The target is a putative Holliday junction resolvase from Nocardioides. The site spans several loops and the neighbouring parts of helices and strands, where acidic side chains lie beside small hydrophobic patches.

Target sequence: MTTLPGLGGRIAIRVHGTPIPQGSKRIGRHGKRAVILDNNDDVLDPWRKHVKAQAADACRYHDTITGPVRVWLRFAFPRPGSHYRTGRNAALIRDSAPRYPVAKNDLDKLQRAVLDALTDAEVWVDDGLVIDVHARKFYAGEHELAPAKPGVEIILEEVI

The starting binder is an antibody Fv: VH: QVQLVQSGAEVKKPGSSVKVSCKASGGTFSDSLISWVRQAPGQGLEYLGYIVPAILTERYNQKFKGRVTITADKSTSTAYMELSSLRSEDTAVYYCARHYGSIITGESYHYWGQGTMVTVSS VL: DVVMTQSPLSLPVTLGQPASISCRSSQSSLDDVGADRLYWFQQRPGQSPRRLIYKLMVRDSGVPDRFSGSGSGTDFTLKISRVEAEDVGVYYCMQLTNSQWTFGQGTKLEIK

Modelled complex:
Amino acid sequence: MTTLPGLGGRIAIRVHGTPIPQGSKRIGRHGKRAVILDNNDDVLDPWRKHVKAQAADACRYHDTITGPVRVWLRFAFPRPGSHYRTGRNAALIRDSAPRYPVAKNDLDKLQRAVLDALTDAEVWVDDGLVIDVHARKFYAGEHELAPAKPGVEIILEEVI
Amino acid sequence: QVQLVQSGAEVKKPGSSVKVSCKASGGTFSDSLISWVRQAPGQGLEYLGYIVPAILTERYNQKFKGRVTITADKSTSTAYMELSSLRSEDTAVYYCARHYGSIITGESYHYWGQGTMVTVSS
Amino acid sequence: DVVMTQSPLSLPVTLGQPASISCRSSQSSLDDVGADRLYWFQQRPGQSPRRLIYKLMVRDSGVPDRFSGSGSGTDFTLKISRVEAEDVGVYYCMQLTNSQWTFGQGTKLEIK
Repeated sequence: MTTLPGLGGRIAIRVHGTPIPQGSKRIGRHGKRAVILDNNDDVLDPWRKHVKAQAADACRYHDTITGPVRVWLRFAFPRPGSHYRTGRNAALIRDSAPRYPVAKNDLDKLQRAVLDALTDAEVWVDDGLVIDVHARKFYAGEHELAPAKPGVEIILEEVI
Repeated sequence: QVQLVQSGAEVKKPGSSVKVSCKASGGTFSDSLISWVRQAPGQGLEYLGYIVPAILTERYNQKFKGRVTITADKSTSTAYMELSSLRSEDTAVYYCARHYGSIITGESYHYWGQGTMVTVSS
Repeated sequence: DVVMTQSPLSLPVTLGQPASISCRSSQSSLDDVGADRLYWFQQRPGQSPRRLIYKLMVRDSGVPDRFSGSGSGTDFTLKISRVEAEDVGVYYCMQLTNSQWTFGQGTKLEIK
């Protein structure tokens, strides 16, 4: 493999599925050992594994990055049905509906889940290499930068 | 020509410390990961830790917690590994290794120094 | 603690014949993360080790295509399709788990 897909000197990774934020922490058990767990592990673990699998596939044929990187994260969420008008105007969004996803999807926790998955995929040798993160969240398809479907677009760029 | 040249063999007494140097030539030192691995006579490989000089982040094998210190000097392209409270079981050849990966250049390499014999005896 | 177990520990092979070295991780892999973090190293007699394979199956630069890596879960294999005299040495698998490098105990390949 001599080139990376899509972006002369960048890696672009697209992951479909509703993004899941890193949850609150709790103390659990693994056998008799105390471990730290997330409250939403039922949904977070599949999301993180999916992100990891997509990242590992995208990076399969290049070596693990050892130098500084910048990261862009563009999260897209499905717009709730309750945000739409009814009847004849059902394709229109209510005036009272927010333009951006402002509740329950804390951007910092969405970012944490994805960055942890990228580290697990050996995209980079150490997450300290991430010197710059630009994270944004949208309703899918409602912004020129927004993914068309629910998911996350991840763009990686090395700093030279 | 990319090379790692390590400092010479050392003989040490139990309880003392040893500091092994690893000088890189060729390529980009600061964007590399430098790791340390040892090999006792007739035995396999054992990881000690690594440093990423660009960000000066170190990580250590928990087995050696508190005894190993890894540092780097970017101005001389040299990494160091110091092992304290030496025991006879620490007698080994100590290797440094350099790992470099970049998507911009497409470069990928991983190579080792010549090794440094450290003998711990009373 | 993760333990990497290699088999066999000694592998005498006839020149020109295939060789196969197994590596098993003690970590219960409920994920396939271990496969992406599996490496193979070669140490020829009197020499420093060198990386042969990274990320389970990717050959390092200058490594002949007679070397191949495979595996999944906790079971991994290095194959040499036709052993040559220069292949004599000790082979180590390594898994990177939780930022820790864990080597197998090594497999000594010898020509019969």

All structures and outcomes here are computed predictions, and no binding has been measured. Numbering is sequential along each chain. Binder residues are marked VH or VL, and unmarked residues belong to the target.

At the start, VH CDR-H3 lies against the target loop from His62 to Thr66 and reaches Glu158, while CDR-H2 meets Asp126 and Leu129. VL also contacts that loop, along with Lys52, Asp120 and Glu122. Each mutant is built on the best design so far, the incumbent, and compared with it.

What happens on changing VH leucine 33 to alanine and VH histidine 99 to leucine? The original leucine rests on Val125, while the histidine hydrogen-bonds to Asp63 and touches Thr66. The mutant scores far below the starting design and cannot be placed reliably on the target. Giving up hydrophobic contact and a hydrogen bond together may be too costly.

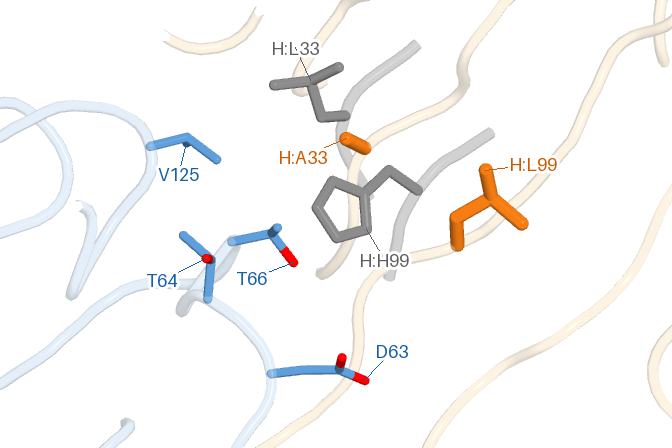
VH histidine 99 to leucine and VH leucine 33 to alanine, with old side chains gray, new ones orange, and target residues including Asp63, Thr66 and Val125 blue. These views use one predicted model apiece and draw its polar contacts as dashes; the text counts only contacts that most of the models share.

How about VH arginine 59 to histidine with VH serine 108 to threonine? The arginine forms a salt bridge with Asp126, and the serine hydrogen-bonds to Asp63. Predicted affinity is lower. Threonine preserves the serine's contacts, but the shorter, mostly neutral histidine loses Asp126, which is the likelier cause. Hydrogen bonds from VH Tyr50 to Asp126 and VL Tyr39 to Glu122 also disappear.

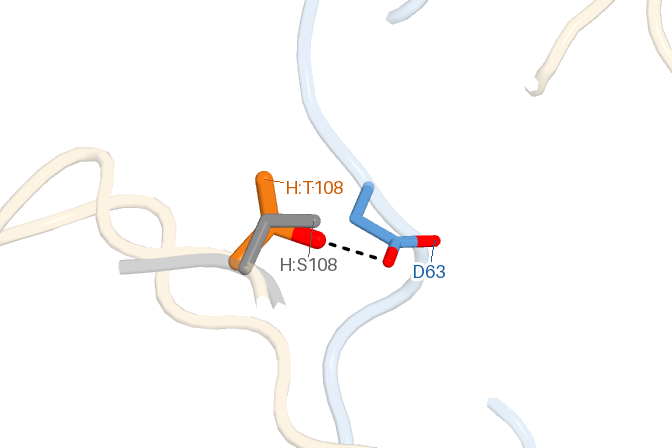
VH serine 108 to threonine beside target Asp63.

What comes of combining VH aspartate 31 to glutamate, VH leucine 33 to tyrosine, VH serine 102 to asparagine and VL aspartate 32 to glutamate? The VH residues respectively supply a backbone hydrogen bond to Thr66, packing against Val125 and a hydrogen bond to Glu158; the VL aspartate has no stable contact. This mutant underperforms in silico. Its placement is uncertain, though each replacement is larger and crowding is plausible.

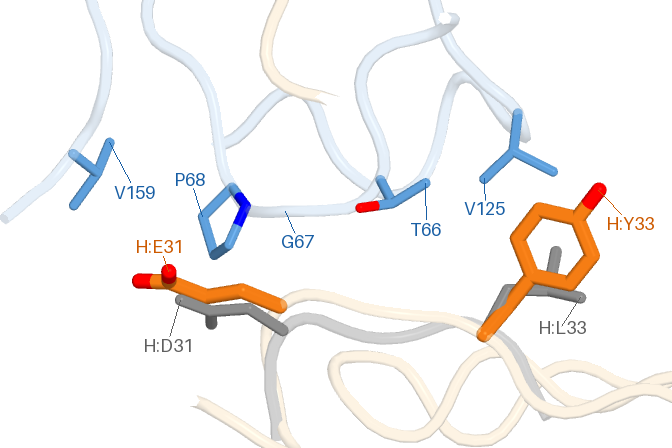
VH aspartate 31 to glutamate and VH leucine 33 to tyrosine near target Thr66, Gly67 and Val125.

Does it matter if we change VH tyrosine 109 to lysine and VL lysine 55 to arginine? The tyrosine only grazes Asp63, whereas the VL lysine hydrogen-bonds to the backbone of Cys59 and His62. The mutant is predicted to bind far more weakly, with no dependable binding geometry. Arginine's broad tip may fit poorly between those backbone groups, although the lost aromatic ring could also matter.

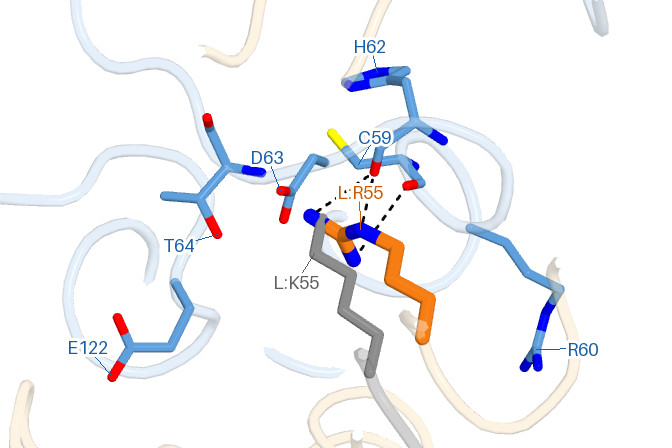
VL lysine 55 to arginine near target Cys59, His62 and Asp63.

What does VH proline 53 to isoleucine do, given that the proline has no lasting contact with the target? It scores above the starting design and becomes the incumbent. The isoleucine has no lasting contact either, but VH Val52 now packs against Val125 and VH Ile55 against Asp126, while VH Tyr50 loses its hydrogen bond to Asp126. Removing proline's backbone constraint probably lets CDR-H2 settle closer.

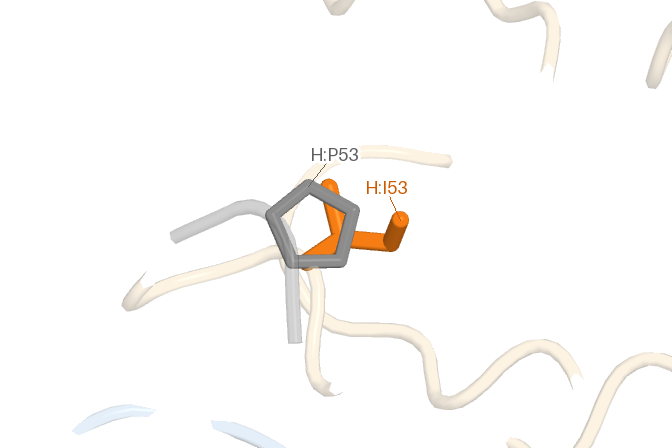
VH proline 53 to isoleucine, with no target residue near enough to draw.

How does VH histidine 99 to leucine fare alone, replacing a residue that bonds to Asp63 and touches Thr66? Predicted affinity is lower than the incumbent's. Leucine keeps the Thr66 contact, but its side chain cannot hydrogen-bond, and losing Asp63 probably explains the drop.

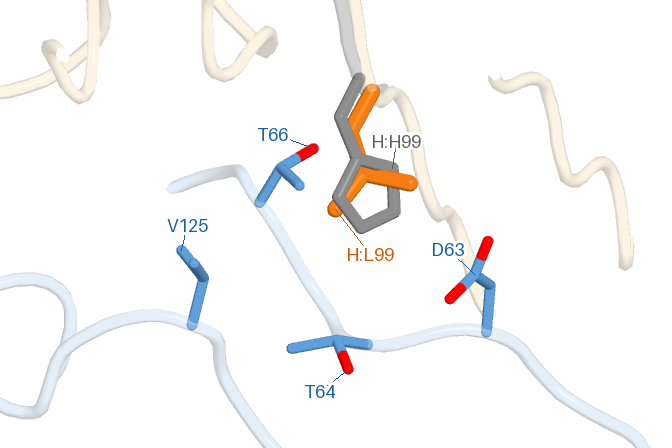
VH histidine 99 to leucine near target Asp63 and Thr66.

What follows from VH isoleucine 55 to glycine, VH glycine 101 to phenylalanine, VL lysine 55 to tyrosine and VL leucine 96 to asparagine? The isoleucine covers Asp126, Gly128 and Leu129, and the glycine backbone bonds to Thr66. The lysine holds the backbone of Cys59 and His62, and the leucine leans on Glu122. The mutant scores far below the incumbent. No trustworthy complex emerges, and with so much disturbed, no single mutation can be blamed.

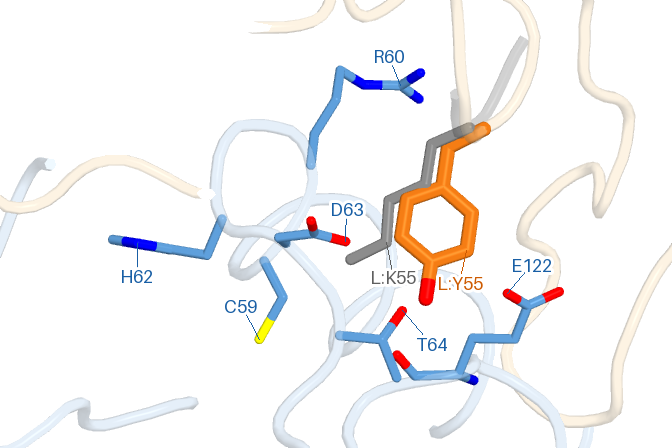
VL lysine 55 to tyrosine, overlaid on the earlier design's pose, near target Cys59, His62 and Asp63.

And VH glycine 101 to asparagine with VL alanine 35 to aspartate? The glycine bonds to Thr66 through its backbone, while the alanine has no regular partner. Predicted affinity is far lower, and the binding mode is unresolved. An altered CDR-H3 backbone or extra negative charge facing an acidic site could be responsible.

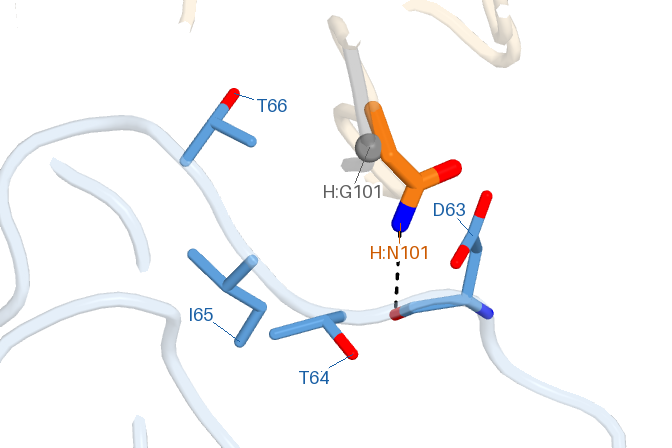
VH glycine 101 to asparagine beside target Asp63 through Thr66.

What is the effect of VH alanine 54 to tyrosine, VH glycine 101 to histidine, VL arginine 37 to lysine and VL lysine 55 to serine? The alanine brushes Thr66, Pro68 and Leu129, and the glycine bonds to Thr66. The arginine pairs with Glu122 and bonds to the backbone of Thr119 and Asp120, as the lysine does to that of Cys59 and His62. The mutant underperforms heavily in silico and finds no reliable placement. Shortening both basic VL residues may put their partners out of reach.

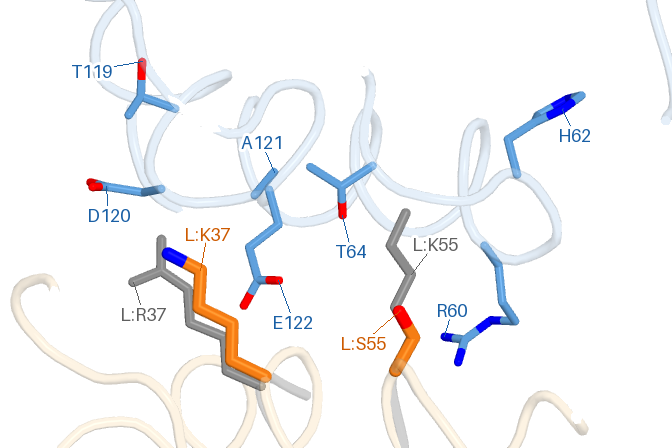
VL arginine 37 to lysine and VL lysine 55 to serine, overlaid on the earlier design's pose, near target His62, Asp120 and Glu122.

How does the site receive VH isoleucine 103 to asparagine with VL tyrosine 54 to arginine? The isoleucine nestles among Ile11, His62, Ile65 and Glu158, and the tyrosine lies against Asp63. The mutant is predicted to bind much more weakly. Its contacts cannot be assigned, but a polar amide probably suits the patch at Ile11 and Ile65 poorly, and the tyrosine's packing may be missed.

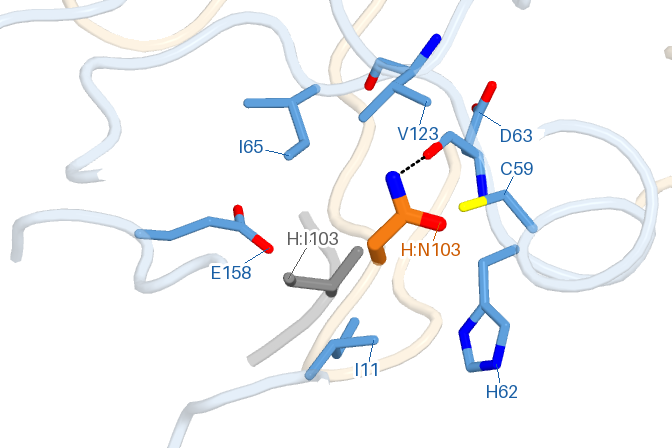
VH isoleucine 103 to asparagine among target Ile11, His62, Ile65 and Glu158.

What about VH glycine 101 to tyrosine with VL aspartate 36 to tyrosine? The glycine has its backbone bonding to Thr66, and the aspartate has no stable contact. This mutant scores above the incumbent and replaces it. VH Tyr101 gives up the Thr66 bonding but hydrogen-bonds to His62 and packs against His62 and Asp63. VL Tyr36 lies on Ala56 and Arg60 and hydrogen-bonds to Asp57. Other contacts shift, with VH Tyr50 gaining Val125 and VL Tyr39 losing Glu122.

Each tyrosine offers a broad ring and a hydroxyl, so either could supply the gain. VH position 101 evidently has room for bulk, so the earlier losses there may reflect companion mutations or the particular side chain.

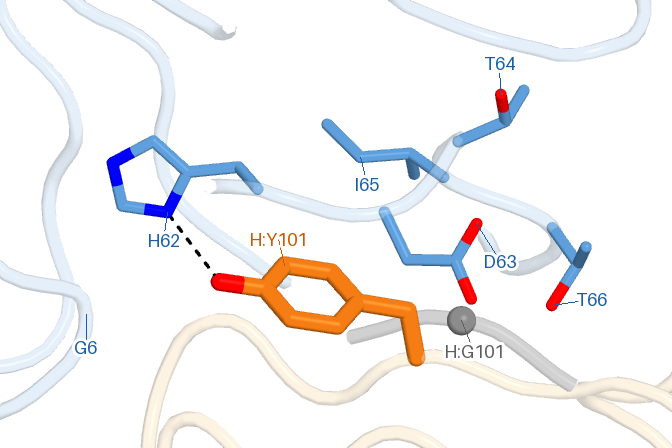
VH glycine 101 to tyrosine near target His62, Asp63 and Thr66.

Where do VH leucine 33 to glycine, VH valine 52 to isoleucine, VH tyrosine 100 to phenylalanine and VL tyrosine 36 to proline lead? The leucine touches Thr66 and Val125, the valine touches Val125 and Leu129, and VH Tyr100 skims Thr66. VL Tyr36 engages Ala56, Asp57 and Arg60. Predicted affinity is much lower, with no convincing arrangement of the complex. Glycine and proline probably remove useful packing and may distort the backbone.

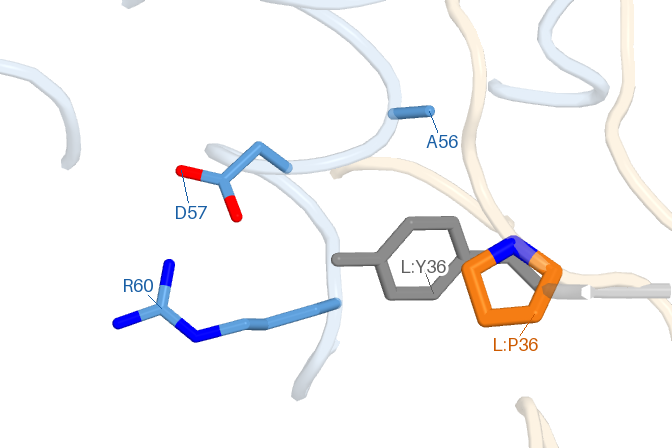
VL tyrosine 36 to proline, overlaid on the earlier design's pose, near target Ala56, Asp57 and Arg60.

What if the mutations are VH isoleucine 103 to alanine and VL tyrosine 54 to glutamate? The isoleucine now contacts Gly9, Arg10, Ile11, Ile65 and Glu158, and the tyrosine still meets Asp63. The mutant scores far below the incumbent, and its position is uncertain. As before with this pair, lost hydrophobic and aromatic packing is a likely cause, and Asp63 may also repel the glutamate.

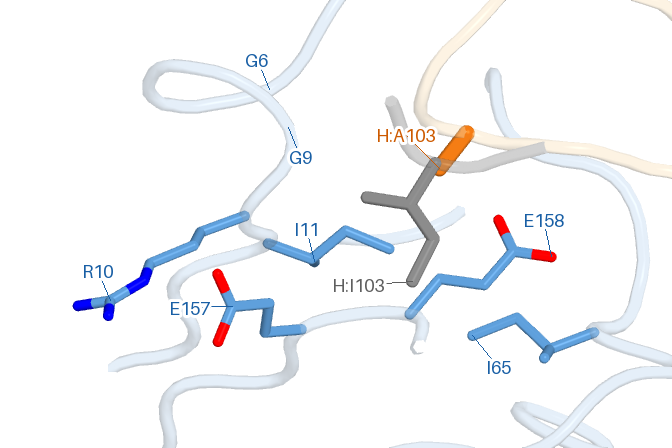
VH isoleucine 103 to alanine among target Arg10, Ile11, Ile65 and Glu158.

How do VH valine 52 to tryptophan and VL aspartate 31 to tryptophan fare? The valine sits against Val125 and Leu129, while the aspartate just reaches Lys52. The mutant underperforms by a wide margin in silico. There is no reliable structure to inspect, but tryptophan may be too large for the space the valine fills.

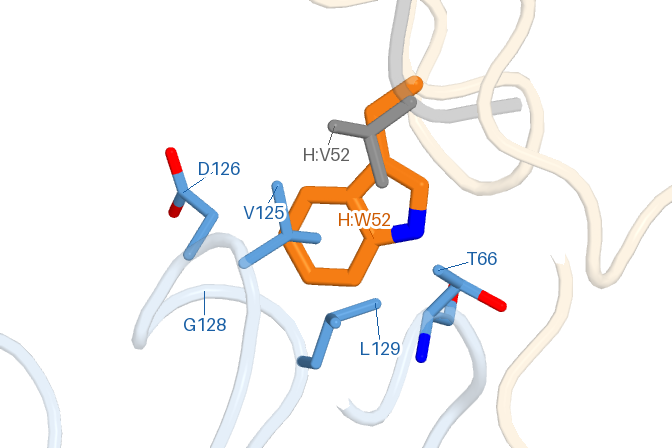
VH valine 52 to tryptophan, overlaid on the earlier design's pose, near target Val125, Asp126 and Leu129.

What results from VH histidine 99 to leucine, VH isoleucine 104 to leucine, VL valine 58 to asparagine and VL leucine 96 to threonine? The histidine bonds to Asp63 and touches Thr66, and the isoleucine meets Glu158 through packing and a backbone hydrogen bond. The valine touches Tyr61, and the VL leucine touches Glu122. The mutant is predicted to bind more tightly and becomes the incumbent.

VL Asn58 keeps Tyr61 and adds a hydrogen bond to the Arg60 backbone, VL Thr96 hydrogen-bonds to Glu122, and VL Tyr36 gains packing against Asp57. VH Leu99 retains only Thr66, and VH Leu104 only the backbone bond. The new polar contacts plausibly outweigh the loss of the histidine, which was costly alone in an earlier incumbent, but the contributions are not separated.

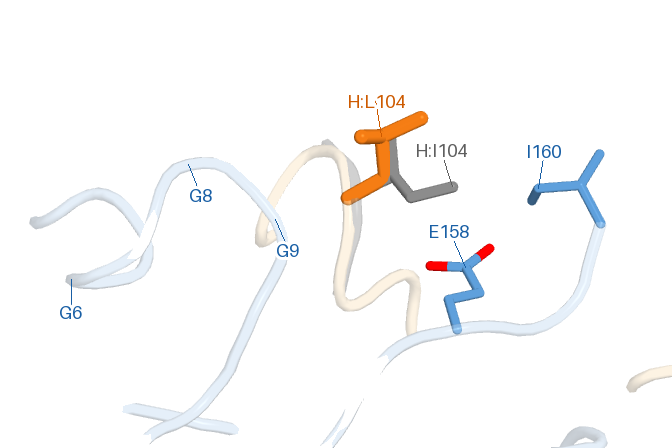
VH isoleucine 104 to leucine near target Gly9, Glu158 and Ile160.

What does VL threonine 97 to histidine bring, where the threonine only grazes Glu122? Predicted affinity is about the same, and the incumbent stays. Histidine makes equally marginal contact, which probably explains the tolerance.

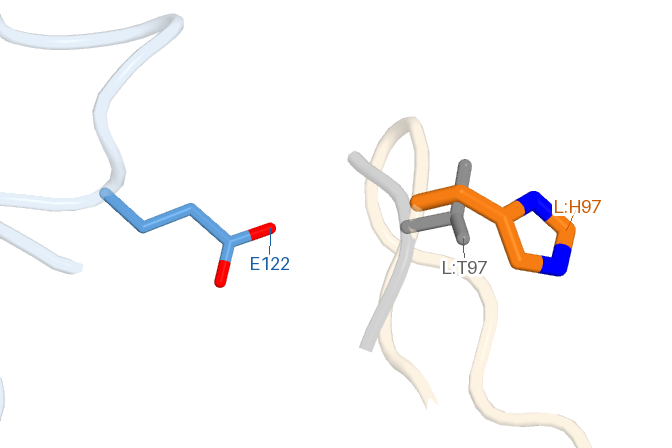
VL threonine 97 to histidine near target Glu122.

And what of VH glutamate 107 to threonine with VL leucine 30 to asparagine, where neither original residue holds the target? The mutant scores roughly level with the incumbent and is not carried forward. Neither replacement gains a stable contact, so both positions appear peripheral.

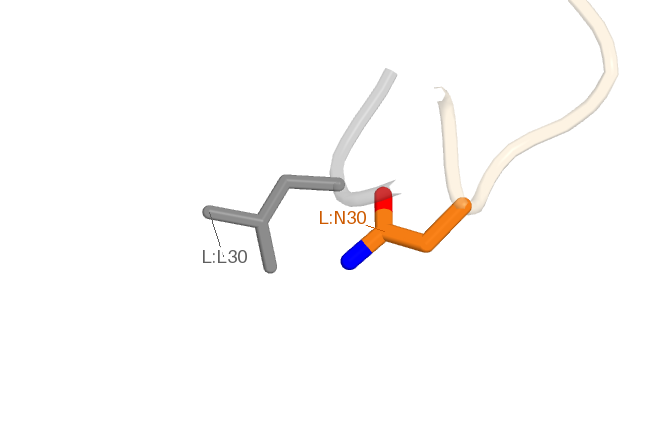
VL leucine 30 to asparagine, with no target residue near enough to draw.

The best design overall scores far above the start. In VH it carries proline 53 to isoleucine, histidine 99 to leucine, glycine 101 to tyrosine and isoleucine 104 to leucine. In VL it carries aspartate 36 to tyrosine, valine 58 to asparagine and leucine 96 to threonine.

Final sequence: VH: QVQLVQSGAEVKKPGSSVKVSCKASGGTFSDSLISWVRQAPGQGLEYLGYIVIAILTERYNQKFKGRVTITADKSTSTAYMELSSLRSEDTAVYYCARLYYSILTGESYHYWGQGTMVTVSS VL: DVVMTQSPLSLPVTLGQPASISCRSSQSSLDDVGAYRLYWFQQRPGQSPRRLIYKLMNRDSGVPDRFSGSGSGTDFTLKISRVEAEDVGVYYCMQTTNSQWTFGQGTKLEIK

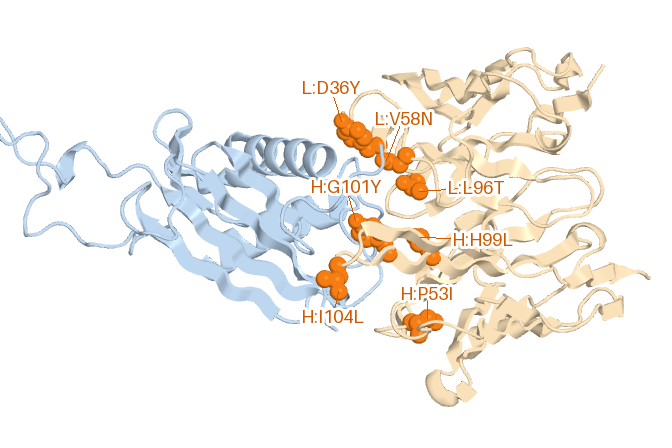
The whole final complex, with the target pale blue, the binder pale orange and side chains that differ from the start as orange spheres.

Against this target, the predictions favor hydrophobic packing surrounded by polar contacts. VH Ile103 covers Ile11 and Ile65, while medium-sized aliphatic residues at VH 33, 52 and 55 cover the stretch from Val125 to Leu129, helped by isoleucine in place of proline at VH 53. Tyrosines at VH 101 and VL 36, favored as a pair, engage His62 and the helix around Asp57. The acidic residues call for basic or hydrogen-bonding partners: VH Arg59 for Asp126, VL Arg51 and VH Ser108 for Asp63, VL Arg37 and VL Thr96 for Glu122, and VH Ser102 and the CDR-H3 backbone for Glu158. VL Lys55 and VL Asn58 hydrogen-bond to exposed target backbone.

The predictions disfavor designs that shrink or greatly enlarge the aliphatic residues, make VH 103 polar, remove the rings at VL 36 or VL 54, or replace the basic anchors, even with residues of like charge. These warnings come from combined mutations, so they are less certain for any one position.